The target is an IrrE N-terminal-like domain-containing protein: MKKKEIFELAKKLATEYRSDPKRLAKELGIVVKYRSFNNHSGSCIRMNGKQLIVINTRMSTLKQLFVLAHEIAHLLLHPYEATIIRYFSFSESKIEFEANYFAVVFFSESEIEFEEDEEIKQLINNIIL

The starting antibody Fv, numbered sequentially along each chain: VH: EVKLEESGGGLVQPGGSMKLSCATSGFSRNYWKVDWVRQSPEKGLEWVAEIIVIFGVSATYYAESVKGRFTISRDDSKRRVYLQMNTLRAEDTGIYYCTGESPLISGFAYWGQGTLVTVSA VL: DVVMTQTPLSLPVSLGNQASISCRSSQSLLSYFGENFLHWYLQKPGQSPKLLIYKASNRLSGVPDRFSGSGSGTDFTLKISRVEAEDLGVYFCSQGYSDPSTFGSGTKLEIK

The predicted pose of the binder on its target:
Amino acid sequence: MKKKEIFELAKKLATEYRSDPKRLAKELGIVVKYRSFNNHSGSCIRMNGKQLIVINTRMSTLKQLFVLAHEIAHLLLHPYEATIIRYFSFSESKIEFEANYFAVVFFSESEIEFEEDEEIKQLINNIIL
Amino acid sequence: EVKLEESGGGLVQPGGSMKLSCATSGFSRNYWKVDWVRQSPEKGLEWVAEIIVIFGVSATYYAESVKGRFTISRDDSKRRVYLQMNTLRAEDTGIYYCTGESPLISGFAYWGQGTLVTVSA
Amino acid sequence: DVVMTQTPLSLPVSLGNQASISCRSSQSLLSYFGENFLHWYLQKPGQSPKLLIYKASNRLSGVPDRFSGSGSGTDFTLKISRVEAEDLGVYFCSQGYSDPSTFGSGTKLEIK
């Protein structure tokens, strides 16, 4: 999948849903749950036409929003891979890059100040280069 | 609405330098992109260079024909993008446009009026 | 680089008649999501290019419905159902799918 394809999808959805990933999840019929974990940021699962995202509440509010958009991207861009996605330590994989790229572009129309989060800031630097 | 206006073109000798300016308005705070496109009778429309800015982080890209000779820069307080052109050649002659994107497409949705660059002995 | 081939290079047409312009790409422009990254521009005399049709078939707001785009993959067509004097100029196709973006050589629409 080319970056330009992901870019235009993310910008279209950002415009339609005002860069609000909670609105996007609701429109797509995705159930979003918030739970406390020790080991990962979030997960998504697609099974029998049902879509679930779980977000780790131990993250900052900014990170929770970013990870929500990231997991939505898996359900949109990686429908076969998303069937069993339950972990996150594969940050170098193509599908993780694509999900992060979607999330960055999805928020680009907003007033969110991601520069306050060093991890997200570093990720943005790695994505646009 | 995005608006773009080029300036700084003119006559220059081969090997000389010139700096083009693109006045911009209507861009989002956290994301924008400007592409320079040139037009000549011999090569038609040709992409030259790009600057993309996302959350204050920028990247620049250049056509092979101009790498090492052209540099994009920006001045956010003046809302301007610049194209510094060094070591100019006759084949760099043309009308230079700065262009912007829209939510509908990722490039060349909006065009300035163009500024003429003539590289001639 | 993706080569964009336009035909014809010059198109004389009588007012009120149909005009048809072909654009062919050396690679498919069809995305994973089923969109063609092919765009059409009109450059009127003394003006900069202006976007008419994006993603092969979508008219930009304010573009008359006598303009229509069609095609997919590598073969695309722009039609003007009834040419008017204001339609004069050079028509370009472009692709935005593969870097660098590239343009066709142009088709000059002339009134007979």

All structures and effects described here come from computation, not from experiment.

## Variant 1

Do light F37H and D99W give better affinity than the starting design has?

No, predicted affinity is poorer. Light F37 lies against target K4, E5 and E8, and light D99 forms a salt bridge with K4. Tryptophan cannot keep that bridge and histidine offers a smaller ring, so either could be costly, but the variant cannot be placed reliably. The starting design remains the reference.

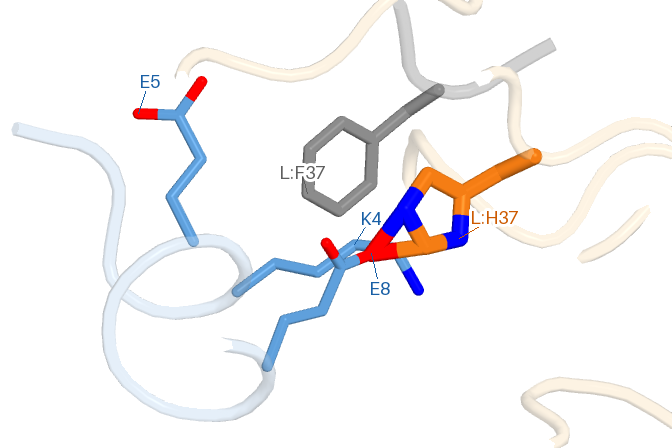
Light F37H beside target K4, E5 and E8, with the old side chain gray, the new one orange and the target's residues blue. The close-ups each come from a single predicted structure, whose polar contacts are dashed; the description keeps to bonds found in a majority of the models.

## Variant 2

How do heavy V57Y, light S31R and light Y97F affect affinity?

Computed affinity decreases sharply. Heavy V57 fits against target I124, N125 and I128, while light S31 touches target E5 and light Y97 hydrogen-bonds to it. Two side chains grow and the third loses its hydroxyl. Crowding is plausible, though no dependable structure confirms it.

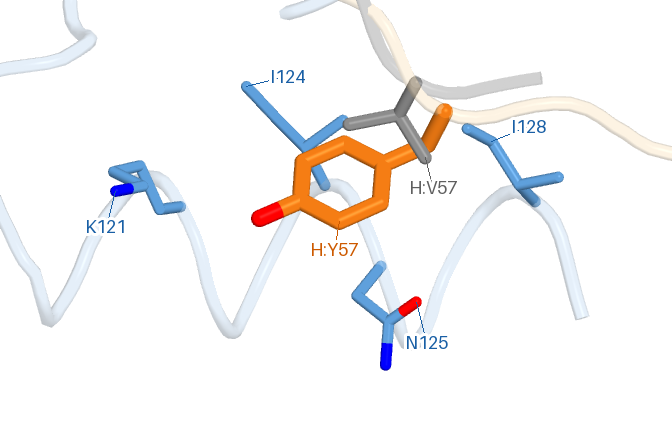
Heavy V57Y near target I124, N125 and I128.

## Variant 3

Is a colleague right that heavy V57S with E101Q binds more poorly than the reference?

No, it is predicted to bind more strongly. Heavy S57 trades valine's packing for a hydrogen bond to target N125. Heavy 101 only grazes the target before and after, but losing its charge may suit the helix carrying target E5 and E8. Either mutation could be responsible, and both enter the reference.

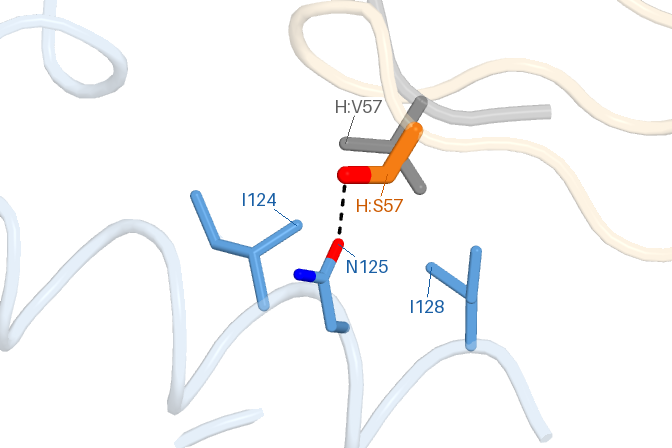
Heavy V57S beside target I124, N125 and I128.

## Variant 4

Would heavy R29K, heavy L104F and light Y97A disrupt binding?

Yes, modelled binding is badly disrupted. Heavy 29 switches its salt bridge from target E115 to E113, and heavy 104 still touches target T15. Light A97 gives up tyrosine's packing against target K2 and E5 and its hydrogen bond to E5, the most visible loss, though not an isolated one.

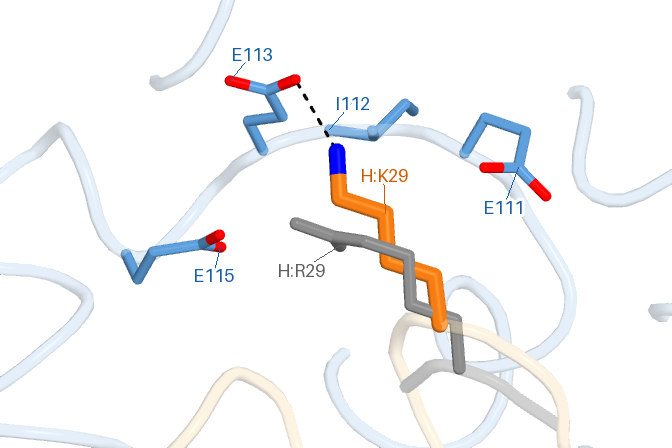
Heavy R29K near target E113 and E115.

## Variant 5

Do heavy F55Y and S57A improve on the reference's affinity?

No, expected affinity is poorer. Heavy F55 nestles among target V104, F107, S108, I112, F114 and I124. Tyrosine hydrogen-bonds to the F107 backbone but stays packed only against V104 and I124, suggesting that its hydroxyl suits this largely nonpolar pocket poorly. Heavy A57 also loses the hydrogen bond to target N125, and heavy N30 loses one to target I112.

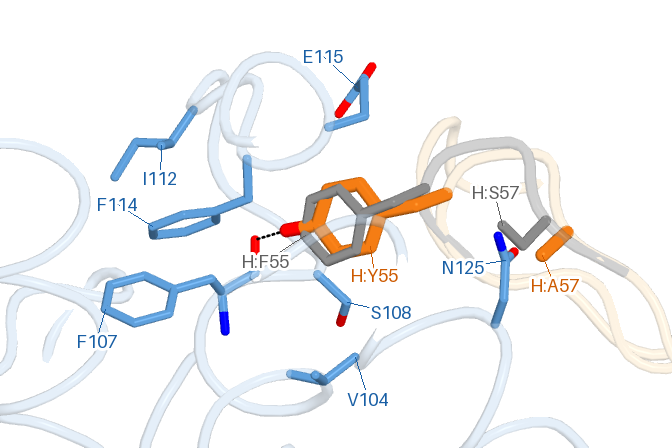
Heavy F55Y and S57A with target V104, F107, F114 and N125.

## Variant 6

What do heavy S106K and light Y97L do to affinity?

Predicted affinity falls steeply. Heavy S106 only brushes target E8, and lysine might seem a natural partner for that acid. Leucine, meanwhile, cannot keep light Y97's hydrogen bond to target E5. Without a trustworthy model of the complex, the cause stays open.

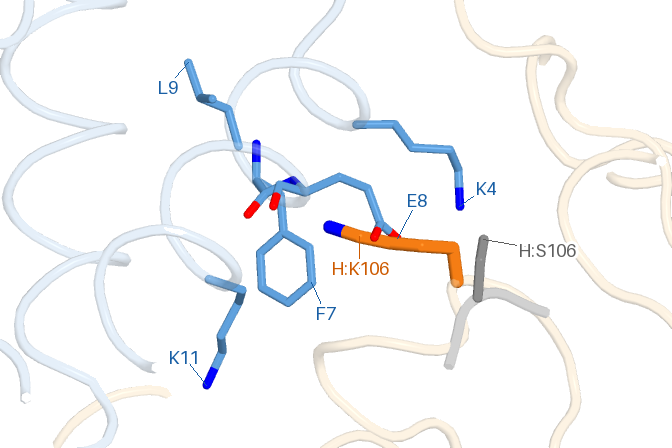
Heavy S106K near target K4, E8 and K11, with the variant superimposed on the reference's pose.

## Variant 7

Is it true that heavy S57R, S102G and L104A together weaken binding?

No, computed binding is stronger, and this variant becomes the reference. Heavy R57 keeps the hydrogen bond to target N125 and adds packing against I124. Heavy 102 still has no lasting contact, heavy A104 still meets target T15, and heavy R29 loses its bridge to target E115. Arginine's long stem and polar tip may explain the gain, though its share cannot be separated.

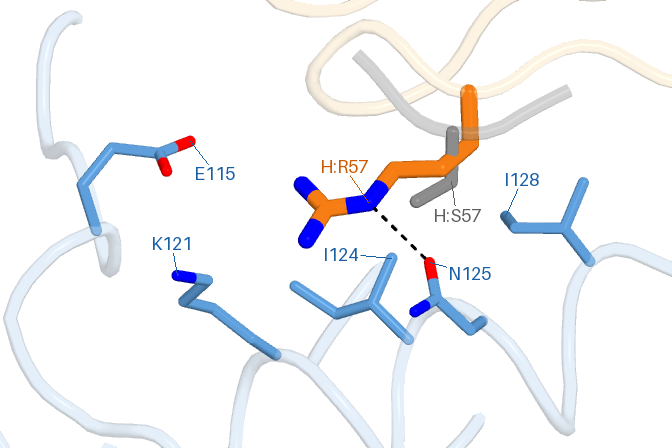
Heavy S57R beside target I124, N125 and I128.

## Variant 8

Would heavy P103G, light E35D and light Y97L disrupt binding?

No, predicted binding looks undisturbed, and the reference is unchanged. Heavy 103 and light 35 make marginal contact at most, before or after. Light L97 still rests against target E5 without hydrogen-bonding to it, so that bond appears dispensable in this combination.

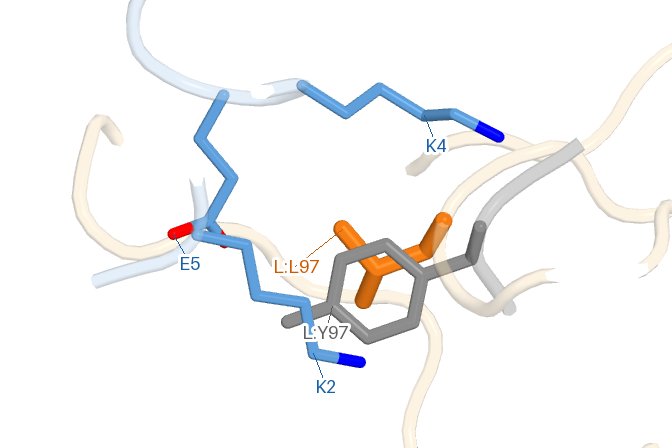
Light Y97L with target K2, K4 and E5.

## Variant 9

Do heavy N30I, S58A and Q101V give better affinity than the reference has?

No, modelled affinity is much poorer. Heavy N30 hydrogen-bonds to the backbone of target S110 and I112, whereas isoleucine keeps only the packing against S108. Its neighbors heavy R29 and Y31 also lose contacts. Since heavy 58 and 101 had little contact to lose, the missing amide is the likeliest cause.

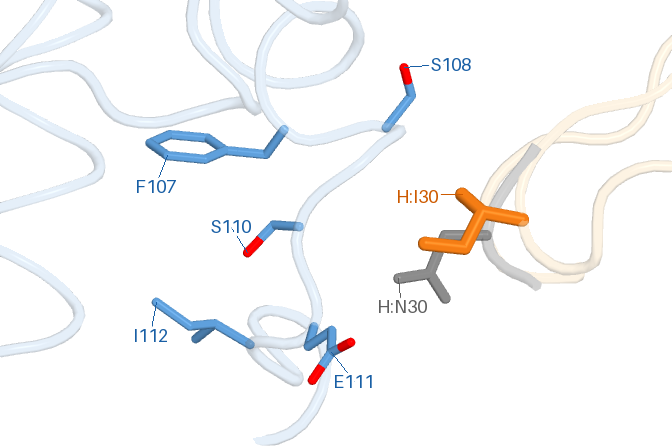
Heavy N30I near target S108, S110 and I112.

## Variant 10

How does affinity respond to heavy N30H, heavy R57K and light Y97K?

It is predicted to decrease. Heavy H30 keeps the backbone bond to target I112 but not to S110. Heavy K57 leaves target I124 and bonds to the backbone of N125 and I127, while light K97 merely skims target E5. Any of these shifts could contribute.

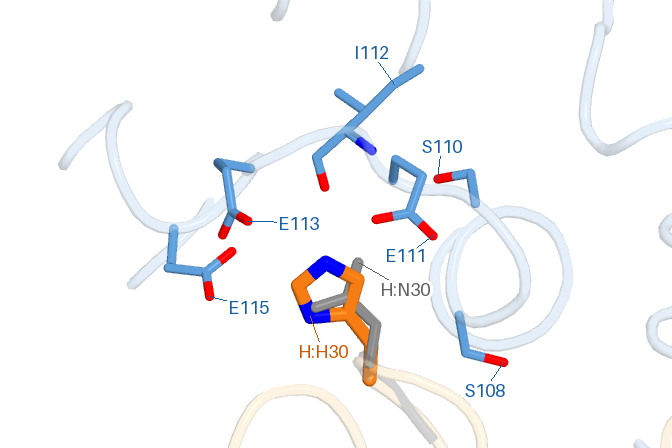
Heavy N30H beside target S108, S110 and I112.

## Variant 11

A colleague expects heavy Q101F with S106R to bind more poorly than the reference. Is that so?

Yes, predicted binding is far poorer. Yet both positions gain contact: heavy F101 settles against target F7, and heavy R106 forms a salt bridge with target E8. Heavy I54 and R57 shift their contacts along the target's C-terminal end, but the contacts do not clearly explain so large a loss.

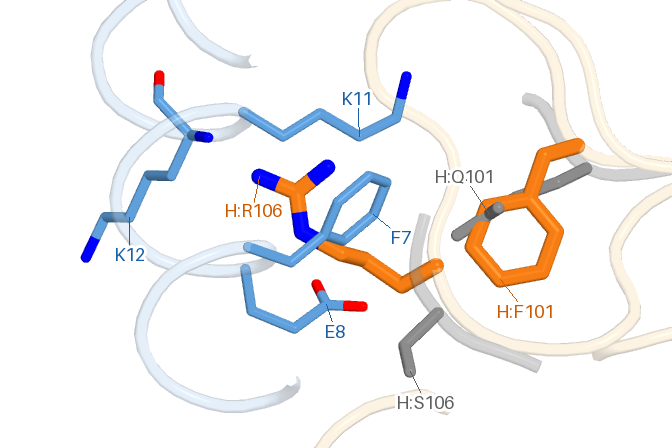
Heavy S106R and Q101F with target F7, E8, K11 and K12.

## Variant 12

Would heavy S106F and light Y97R disrupt binding?

No, they enhance computed binding, and both join the reference. Light R97 replaces tyrosine's packing and hydrogen bond with a salt bridge to target E5, while heavy F106, like serine, hardly reaches target E8. The charge pair may outweigh the contacts that light S31 and Y32 lose with E5, but neither mutation is tested alone.

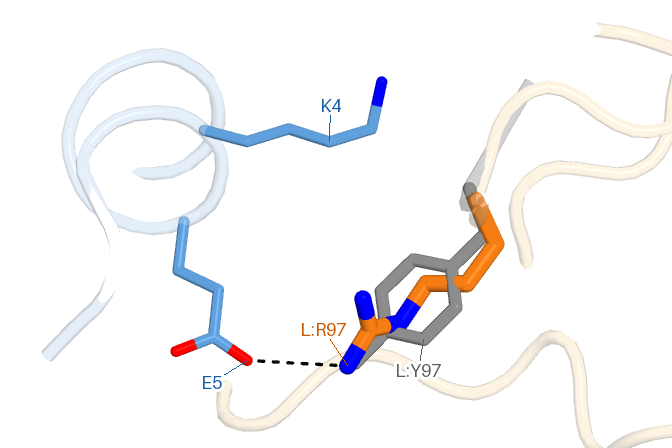
Light Y97R near target K4 and E5, with the parent binder superimposed on the variant's pose.

## Variant 13

Do heavy R57S, heavy P103G and light G96S raise affinity above the reference's?

No, expected affinity is much poorer. Heavy S57 hydrogen-bonds to target N125 and touches I128, but loses arginine's contact with I124. Heavy G103 stays peripheral, and light S96 keeps the backbone bond to target K4. Light E35 now sits near target E8, so repulsion may add to the lost packing.

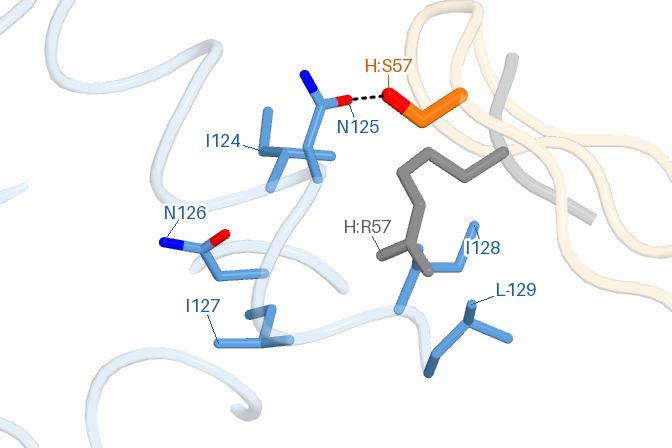
Heavy R57S beside target I124, N125 and I128.

## Variant 14

What is the effect of heavy F55Y and R57Q on affinity?

Predicted affinity drops greatly. In the reference, heavy F55 fills the nonpolar pocket and heavy R57 lies along target I124 and N125. The new contacts cannot be modelled with confidence. A poorly tolerated hydroxyl would fit variant 5 too, but both variants also change heavy 57.

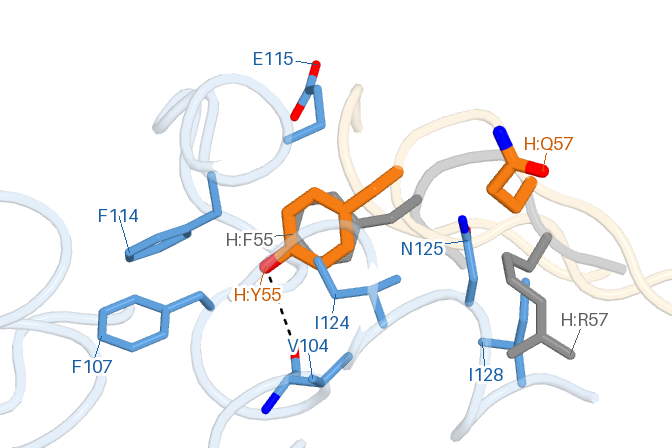
Heavy F55Y and R57Q with target F107, F114, I124 and N125.

## Variant 15

Is a colleague correct to think that heavy R29P and N30R weaken binding?

Yes, modelled binding is far weaker. Proline cannot keep heavy R29's salt bridge with target E113 and restricts the loop. Arginine is probably too long to reproduce heavy N30's bonds to the target backbone. Both ideas are inferences, as no reliable pose emerges.

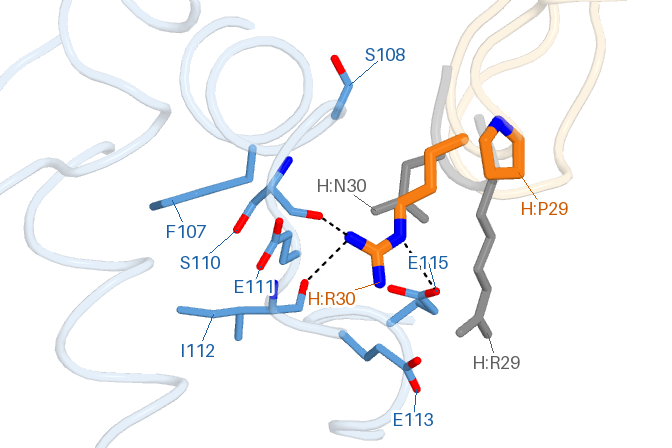
Heavy N30R and R29P near target S110, I112 and E113.

## Variant 16

Would heavy R57K, heavy G102S and light S98R disrupt binding?

Yes, predicted binding is severely disrupted. Heavy K57 again loses target I124, lying against N125 and I127 instead, and heavy S102 just grazes target K11. Light 98, formerly in faint contact with target K4, now puts a positive charge near target K2. Lost packing and repulsion may both matter.

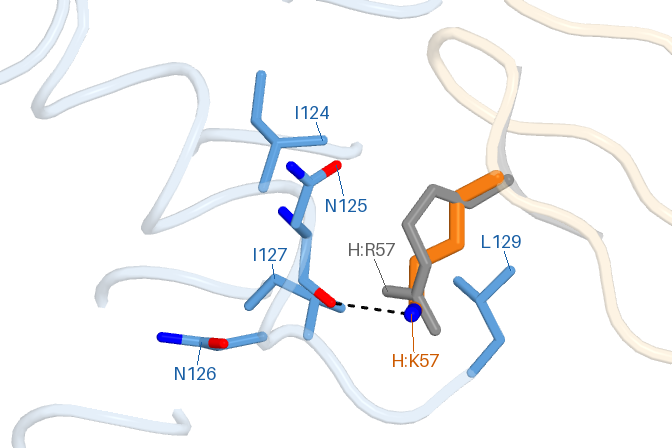
Heavy R57K beside target I124, N125 and I127.

## What the target wants

The best design is variant 12, predicted to bind far better than the start. It carries heavy V57R, E101Q, S102G, L104A and S106F, plus light Y97R.

Its sequence: VH: EVKLEESGGGLVQPGGSMKLSCATSGFSRNYWKVDWVRQSPEKGLEWVAEIIVIFGRSATYYAESVKGRFTISRDDSKRRVYLQMNTLRAEDTGIYYCTGQGPAIFGFAYWGQGTLVTVSA VL: DVVMTQTPLSLPVSLGNQASISCRSSQSLLSYFGENFLHWYLQKPGQSPKLLIYKASNRLSGVPDRFSGSGSGTDFTLKISRVEAEDLGVYFCSQGRSDPSTFGSGTKLEIK

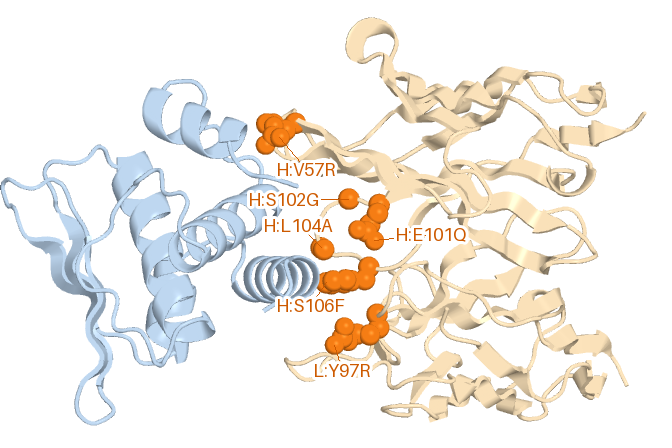
The whole final complex, with the target pale blue, the binder pale orange and side chains that differ from the start as orange spheres.

On the heavy chain, the predictions favor phenylalanine at 55 for the pocket around target F107, F114 and I124, asparagine at 30 for the backbone of target S110 and I112, and a positive side chain at 29 for target E113. At heavy 57 they favor arginine, which reaches both target I124 and N125.

On the light chain, they favor matched charges: R97 against target E5, D99 against target K4 and E35 against target K12. The aromatic light Y32, F33 and F37 cover the target's N-terminal residues.

The predictions argue against a hydroxyl on heavy F55, replacing heavy N30, and positive charge at light 98. Both variants with a basic residue at heavy 106 also fare badly, so an added salt bridge is no guarantee of improvement. Because every variant combines mutations, each of these preferences remains an inference.